# Nanobody substitutions against a Rhodothermus DUF4359 protein

The target is a DUF4359 domain-containing protein from Rhodothermus, possibly just one domain of it: MRIGLVLLLTVAGVLYLYNPKPRAFEEYVRNRAAEHLQQELGSSAVGRAFADAGADLAAVLARKAARRDNYYLWSIYTVDPDGDDGEKDYWRFLGIGGQFFLIERPVR

The starting nanobody, numbered sequentially along its chain: QVQLVESGGGLVQPGGRLRLSCAASGFPFNRGLMQWYRQSPGTERELVAAILIVSGRTDYGDSVKGRFTISRDNAKTTVYLEMNSLKPEDTATYYCSAFQLLAQYWGRGTQVTVSS

The two are predicted to dock like this:
């Protein structure tokens, strides 16, 4: 067996084990929403409470309105908050290596 | 297309009251976090009030707490800001805003002027 084949199988094995699951996606969305709202609202007590509320809302959407397409070594998470397939108003994320990357956002 | 249309602004004397409305469309209203912001010339935009539409939970900026009330009408997909005991310091352009998932949307604003 060649060294190249062993490396390939090792990388594939790692990616398979680190293919992020729906709970990890929910926490990713919560943390990103909180970060955004904290930047928008400042550090006041109202701003912090608002950031928490908005982050919880985003996490609920990530849990209830997301569809996971599992490709074994990575996943695609699609969030369509209003469920309207006739409009391009969905969010799409690549989940790979325990991380998430925004790959498509609503044009609006 | 997300649309937020404010109305109800105007000129009022100190101690007066006004009710602002924000008609929302183009997104699932029941999953929105709706806010009112205000901005005076030469200052940064300031959060006034926020409401989580699904639960009705509200929060307010310190300068308006006890004087302003945010509320919703789900049937009309509209959010209100009831402003009481108005002061000259409340003079600003008031903006309706919506936050959904990771994006913030803004209305055009409505002017509120509190002056003798």
């Amino acid at each position: 067996m060649r060294i190249g084949l062993v490396l390939l199988l090792t990388v594939a094995g790692v990616l398979y084990l680190y293919n992020p699951k729906p709970r990890a996606f929910e926490e990713y969305v919560r943390n990103r929403a909180a970060e955004h709202l904290q930047q928008e609202l400042g550090s006041s007590a109202v701003g912090r409470a608002f950031a928490d509320a908005g982050a919880d809302l985003a996490a609920v959407l990530a849990r209830k309105a997301a569809r996971r397409d599992n490709y074994y070594l990575w996943s695609i998470y699609t969030v369509d908050p209003d469920g309207d397939d006739g409009e391009k108003d969905y969010w799409r994320f690549l989940g790979i290596g325990g991380q998430f990357f925004l790959i498509e956002r609503p044009v609006r | 297309q997300v649309q937020l249309v404010e109305s109800g602004g105007g000129l009022v004397q100190p101690g007066g009251r006004l009710r602002l409305s924000c008609a929302a469309s183009g997104f699932p209203f029941n999953r929105g976090l709706m806010q009112w912001y205000r901005q005076s010339p030469g200052t940064e935009r300031e959060l006034v009030a926020a409401i989580l539409i699904v639960s009705g939970r509200t929060d307010y900026g310190d300068s308006v707490k006890g004087r302003f009330t945010i509320s919703r009408d789900n049937a009309k997909t509209t959010v209100y800001l009831e402003m009481n005991s108005l002061k000259p310091e409340d003079t600003a352009t008031y903006y309706c805003s919506a936050f959904q998932l990771l994006a913030q949307y803004w209305g055009r604003g409505t002017q509120v002027t509190v002056s003798s």

All structures and outcomes here come from computational predictions, and none has been measured.

## CDR1 and CDR3 near the target's Leu61 and Pro81

The first mutant makes G26D and P28I in CDR1. The binder's Gly26 has no consistent partner, while its Pro28 rests on the target's loop residues Pro81 and Asp82. The mutant ranks about level with the start, which remains the running best. Asp26 only grazes the target's Asp84 and Ile28 leaves the loop, so the proline's contact may contribute little.

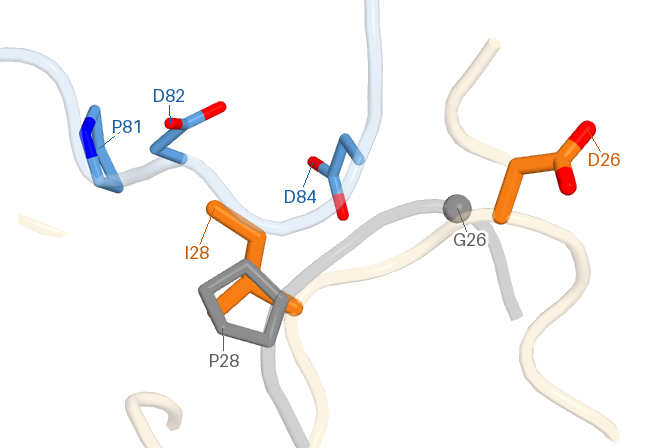
G26D and P28I near the target's Pro81, Asp82 and Asp84, with old side chains gray, new ones orange and target residues blue. These views use one predicted model apiece and draw its polar contacts as dashes; only those that persist from model to model count as bonds in the text.

Q100N and L101F alter CDR3, where Gln100 lies against the target's Pro81 and Leu101 sits among its Val29, Leu61, Val79 and Trp91. Predicted binding is stronger, and both substitutions carry forward. Asn100 hardly reaches Pro81, but Phe101 keeps the leucine's partners and adds the target's Ala58 and Phe93. The ring probably fills this hydrophobic pocket between helices and strands more completely, though the paired change prevents assigning credit.

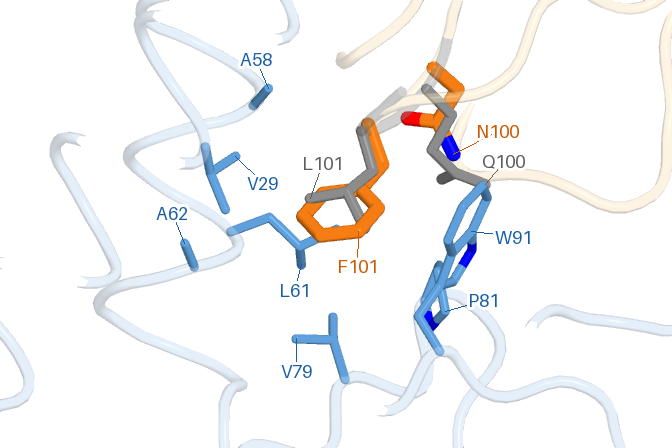
L101F and Q100N, with the target's Val29, Ala58, Leu61, Val79, Pro81 and Trp91.

Next come R31Y and G32A in CDR1. In the running best, Arg31 only brushes the target's Leu57 and Leu61, and Gly32 makes no lasting contact. This mutant ranks higher and takes over as the running best. Tyr31 lies on the target's Val60 and Leu61, and the binder's Val54 now meets the target's Leu57. A ring plausibly suits this nonpolar helix face better than a charged group. Ala32 stays off the target but could help by stiffening the loop.

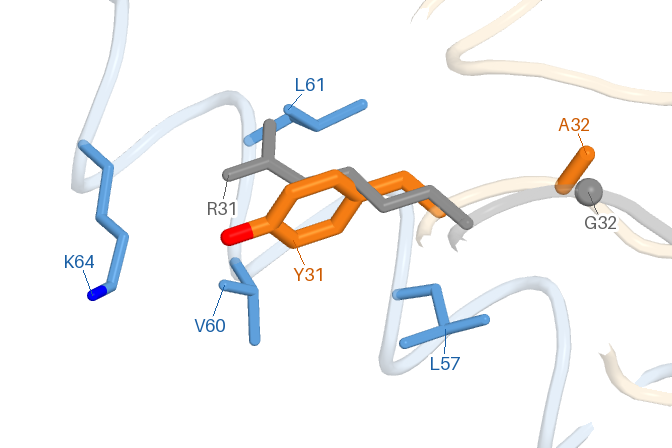
R31Y and G32A beside the target's Leu57, Val60, Leu61 and Lys64.

## The pocket around CDR3 position 101

T58Q changes a CDR2 threonine that skims the target's Phe50. With it comes F101W, replacing the ring now enclosed by the target's Val29, Leu61, Ala62, Val79, Pro81, Trp91 and Phe93. The result scores far below the running best. Trp101 touches the same residues, Gln58 finds no stable partner, and the binder's Tyr31 loses the target's Val60. The contacts explain little of so large a drop, though the bigger ring may crowd the pocket.

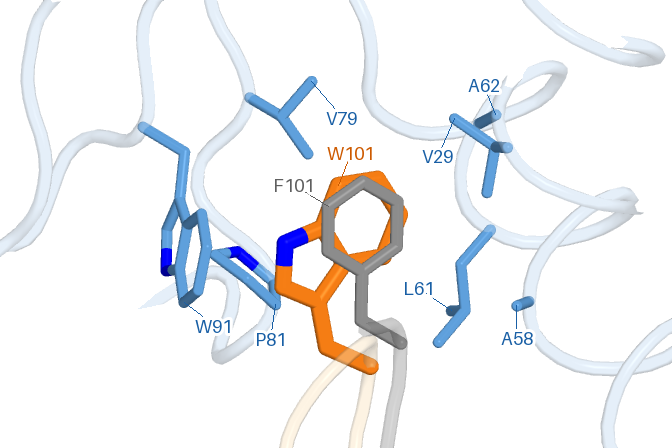
F101W among the target's Val29, Leu61, Ala62, Val79, Pro81 and Trp91.

F101Y adds a hydroxyl to the same ring, while L52M replaces a CDR2 leucine that contacts the target's Ala53 and Leu57. Predicted binding is much weaker. Met52 keeps those partners and adds the target's Phe50, but Tyr101 shifts to the target's Ala33, Gly54, Leu57 and Ala58. The binder's Arg45 also loses a salt bridge to the target's Glu40. The original pocket likely has no good place for a hydroxyl.

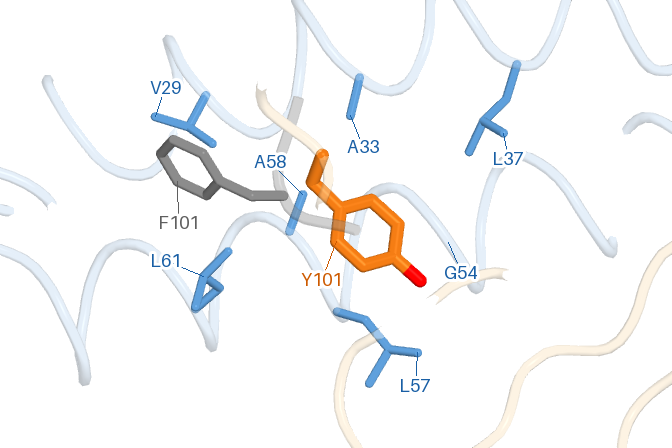
F101Y with the target's Val29, Ala33, Leu37, Gly54, Leu57, Ala58 and Leu61.

Another mutant pairs F101Y with L52N, again changing the pocket ring and the leucine on the target's Ala53 and Leu57. It ranks far lower than the running best. No reliable binding pose emerges, so there are no new contacts to read. Both substitutions bring polar groups to nonpolar surfaces, and two poor results sharing Tyr101 cast suspicion on that residue.

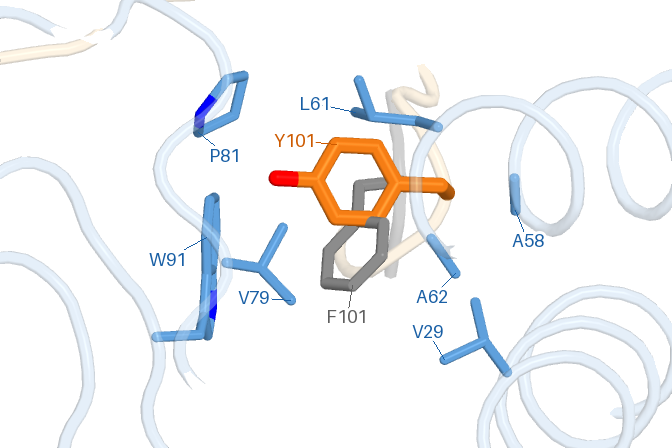
F101Y and the target's Val29, Ala58, Leu61, Val79, Pro81 and Trp91.

## CDR1 position 31 and the CDR3 residues on the target's Trp91

Y31W enlarges the binder's ring on the target's Val60 and Leu61, and A103V enlarges a CDR3 alanine on the target's Trp91. The mutant scores below the running best. Trp31 extends to the target's Leu57 and Lys64, and Val103 still meets Trp91. These contacts do not account for the decline, and a wider footprint is no guarantee of a better fit.

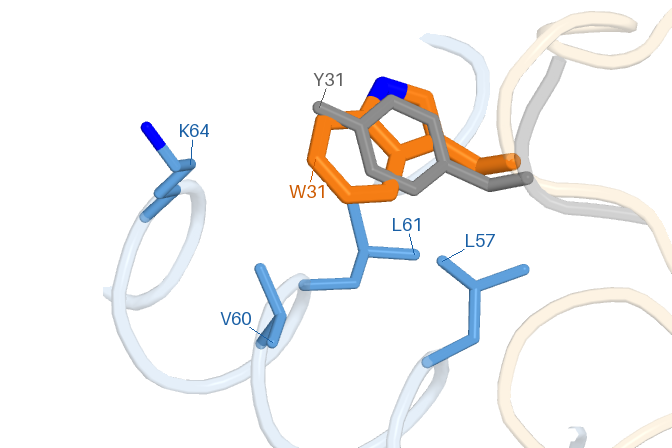
Y31W against the target's Leu57, Val60, Leu61 and Lys64.

Y31F removes the hydroxyl from that same tyrosine. Its companion, L102I, reshapes a CDR3 leucine nestled among the target's Val29, Arg32, Ala33, Trp91 and Phe93. Predicted binding becomes far weaker, and the complex cannot be modelled with confidence. Both changes look mild, but isoleucine branches next to the backbone and may fit this site poorly. The lost hydroxyl could also matter.

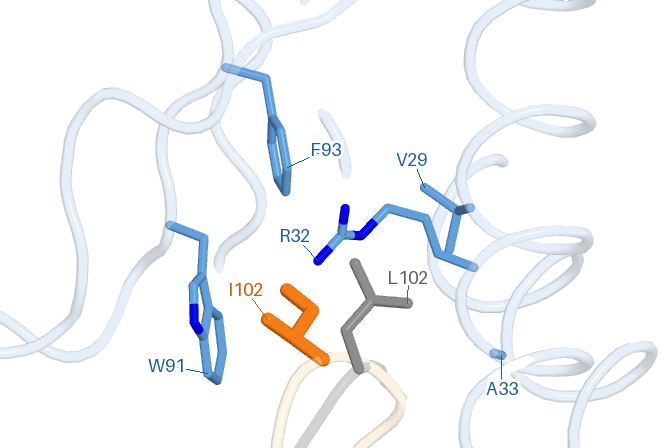
L102I with the target's Val29, Arg32, Ala33, Trp91 and Phe93.

L102Y puts a ring in place of that leucine, between the target's helix and strands, while I51W replaces a CDR2 isoleucine at the fringe of the target's Phe50. The pair ranks much lower. Trp51 remains marginal. Tyr102 hydrogen-bonds to the target's Tyr28 and Arg32 and reaches the target's own Leu102, but gives up Val29 and Ala33. The binder's Phe101 also loses the target's Pro81. The new bonds may not repay the disturbed packing, or the tryptophan may strain the nanobody itself.

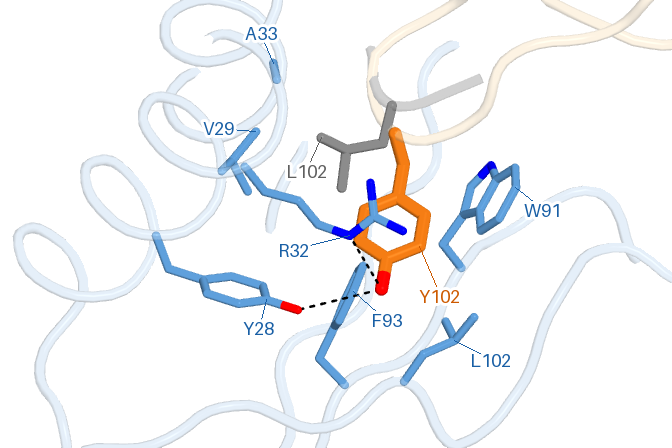
L102Y amid the target's Tyr28, Val29, Arg32, Ala33, Trp91, Phe93 and Leu102.

Y31K and L102M put flexible chains in place of the binder's tyrosine on the target's Val60 and Leu61 and its leucine by the target's Trp91. This mutant falls below the running best. Lys31 keeps Leu61 and hydrogen-bonds to the backbone of the target's Pro81, but leaves Val60. Met102 retains the leucine's partners except the target's Ala33. CDR2 also loses the target's Ala53 and Leu57, suggesting a generally looser fit.

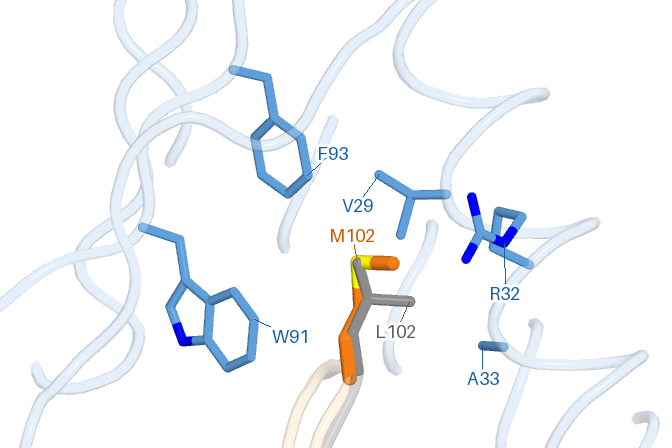
L102M next to the target's Val29, Arg32, Ala33, Trp91 and Phe93.

R57A trims a CDR2 arginine in slight contact with the target's Phe50, and L102N makes the leucine by the target's Trp91 and Phe93 polar. Predicted binding weakens sharply, with no dependable pose. Asparagine is near leucine's size, but burying its amide among hydrophobic side chains is probably costly. The arginine's share is unknown.

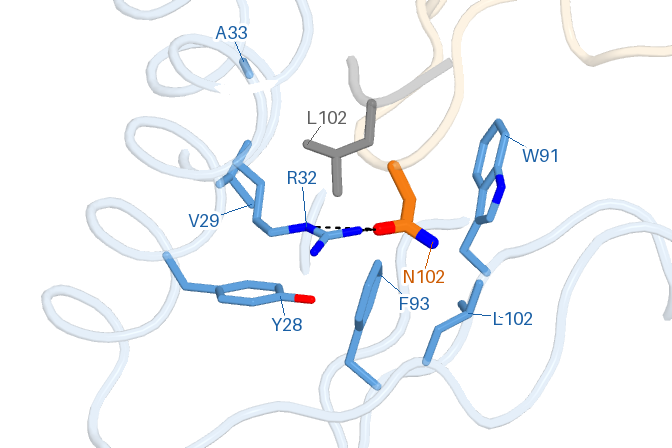
L102N with the target's Tyr28, Val29, Arg32, Ala33, Trp91 and Phe93.

## The target's helices and the rim of the interface

F99I replaces a CDR3 ring spread over the target's Ala33, His36 and Leu37, and A103L lengthens the alanine on the target's Trp91. The mutant scores far below the running best. Ile99 holds only Leu37, while Leu103 gains no new partner. The binder also loses its Arg45 salt bridge and its contacts with the target's Ala53 and Val60. A flat ring likely covers this helix better, and extra bulk at 103 may push the loop away.

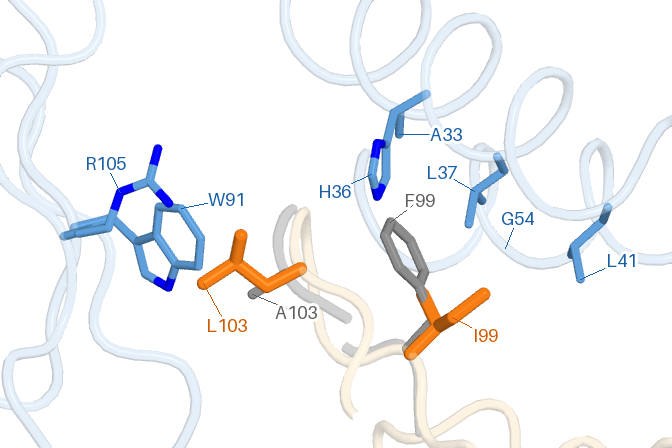
F99I and A103L with the target's Ala33, His36, Leu37 and Trp91.

In CDR2, A50T changes an alanine resting on the target's Phe50, and T58V changes a threonine at that ring's edge. The mutant ranks higher and becomes the running best, keeping both. Thr50 stays on Phe50 and Val58 remains peripheral. The binder's Leu52 moves from the target's Leu57 to Phe50, while its Tyr31 picks up Leu57. Snugger seating around Phe50 may explain the gain, which comes despite the loss of the Arg45 salt bridge.

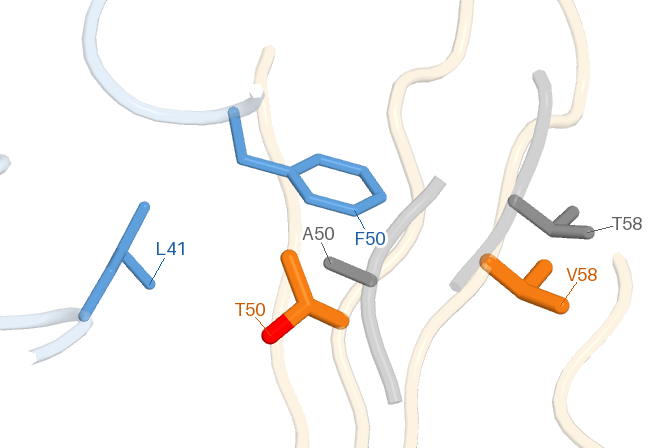
A50T and T58V near the target's Leu41 and Phe50.

G26D and L102I now appear together. The binder's Gly26 just reaches the target's Asp82, and its Leu102 still sits among the target's Val29, Arg32, Ala33, Trp91 and Phe93. Predicted binding is far weaker, and no trustworthy pose is found. Since Asp26 was tolerated in the first mutant and both Ile102 mutants fare badly, the isoleucine is the likelier cause.

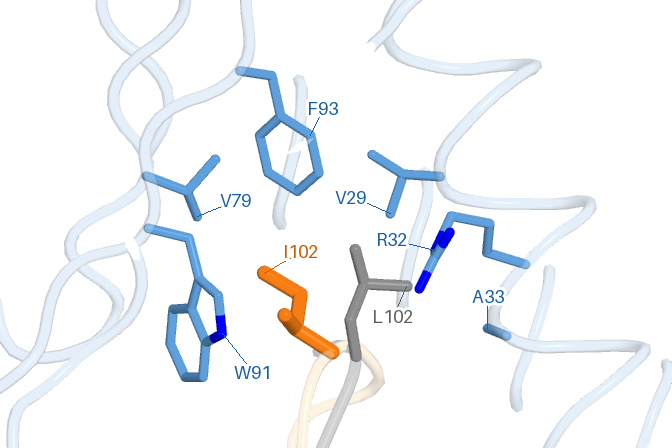
L102I beside the target's Val29, Arg32, Ala33, Val79, Trp91 and Phe93.

G26R changes the same glycine near the target's Asp82, while F99L replaces the ring on the target's Ala33, His36 and Leu37. This mutant ranks lower. Arg26 forms no salt bridge and only skims Asp82. Leu99 touches Leu37 and the target's Glu40 but misses Ala33 and His36, as isoleucine did, and the binder's Tyr37 loses a hydrogen bond to Glu40. Again, the ring's breadth seems to matter.

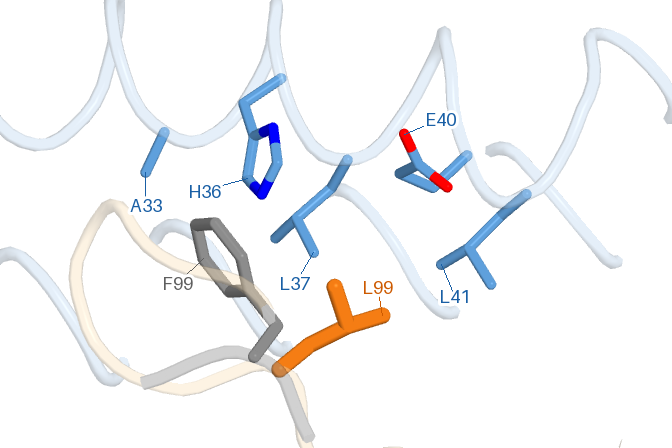
F99L along the target's Ala33, His36, Leu37, Glu40 and Leu41.

Y31D replaces the binder's tyrosine, now lying across the target's Leu57, Val60 and Leu61, and Y105I replaces a CDR3 tyrosine that grazes the target's Trp91. Predicted binding is weaker than for the running best. Asp31 scarcely touches the leucines and Ile105 has no regular partner, although the Arg45 salt bridge returns. A short, charged side chain probably leaves the hydrophobic patch uncovered.

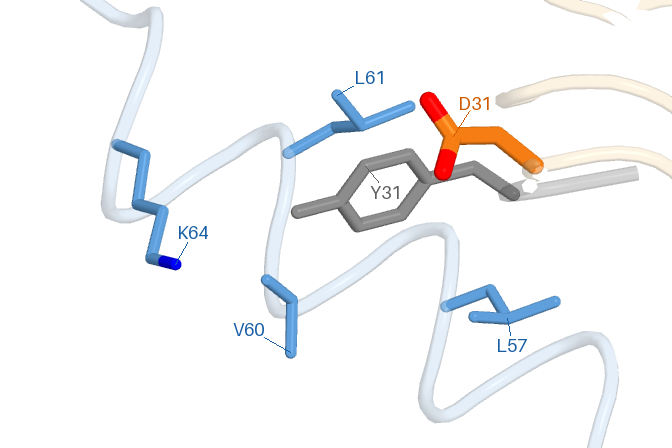
Y31D facing the target's Leu57, Val60, Leu61 and Lys64.

## What this target wants

The best design overall carries R31Y, G32A, A50T, T58V, Q100N and L101F. It ranks far higher than the start, and its interface is predicted with confidence.

Its sequence is: QVQLVESGGGLVQPGGRLRLSCAASGFPFNYALMQWYRQSPGTERELVATILIVSGRVDYGDSVKGRFTISRDNAKTTVYLEMNSLKPEDTATYYCSAFNFLAQYWGRGTQVTVSS

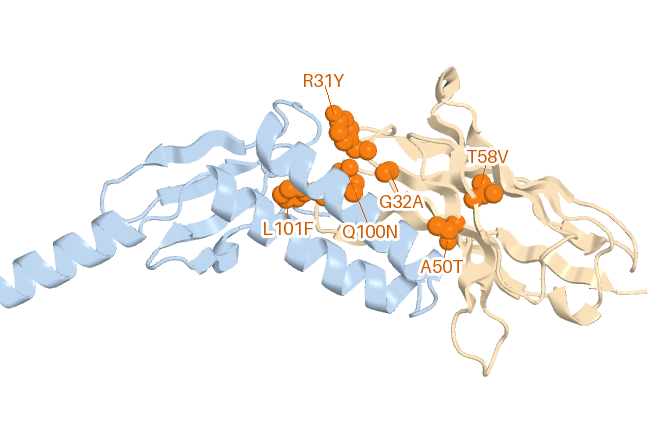
The final complex, with the target pale blue, the binder pale orange and side chains that differ from the start as orange spheres.

The predictions favor closely fitted hydrophobic side chains, above all in CDR3. They prefer Phe101 in the pocket lined by the target's Val29, Leu61, Val79, Trp91 and Phe93, with Leu102 alongside. Phe99 covers the target's Ala33, His36 and Leu37, and a small Ala103 suffices on Trp91. Beyond CDR3, they favor the binder's Tyr31 across the target's Leu57, Val60 and Leu61, and its Thr50 and Leu52 against the target's Phe50.

Every mutant paired two substitutions, so each preference is an inference. The pattern argues against tyrosine or tryptophan at binder position 101, any tested replacement at 102, aliphatic residues at 99, added bulk at 103, and charge or tryptophan at 31. Extra hydrogen bonds and salt bridges do not appear to make up for poorer packing on this target.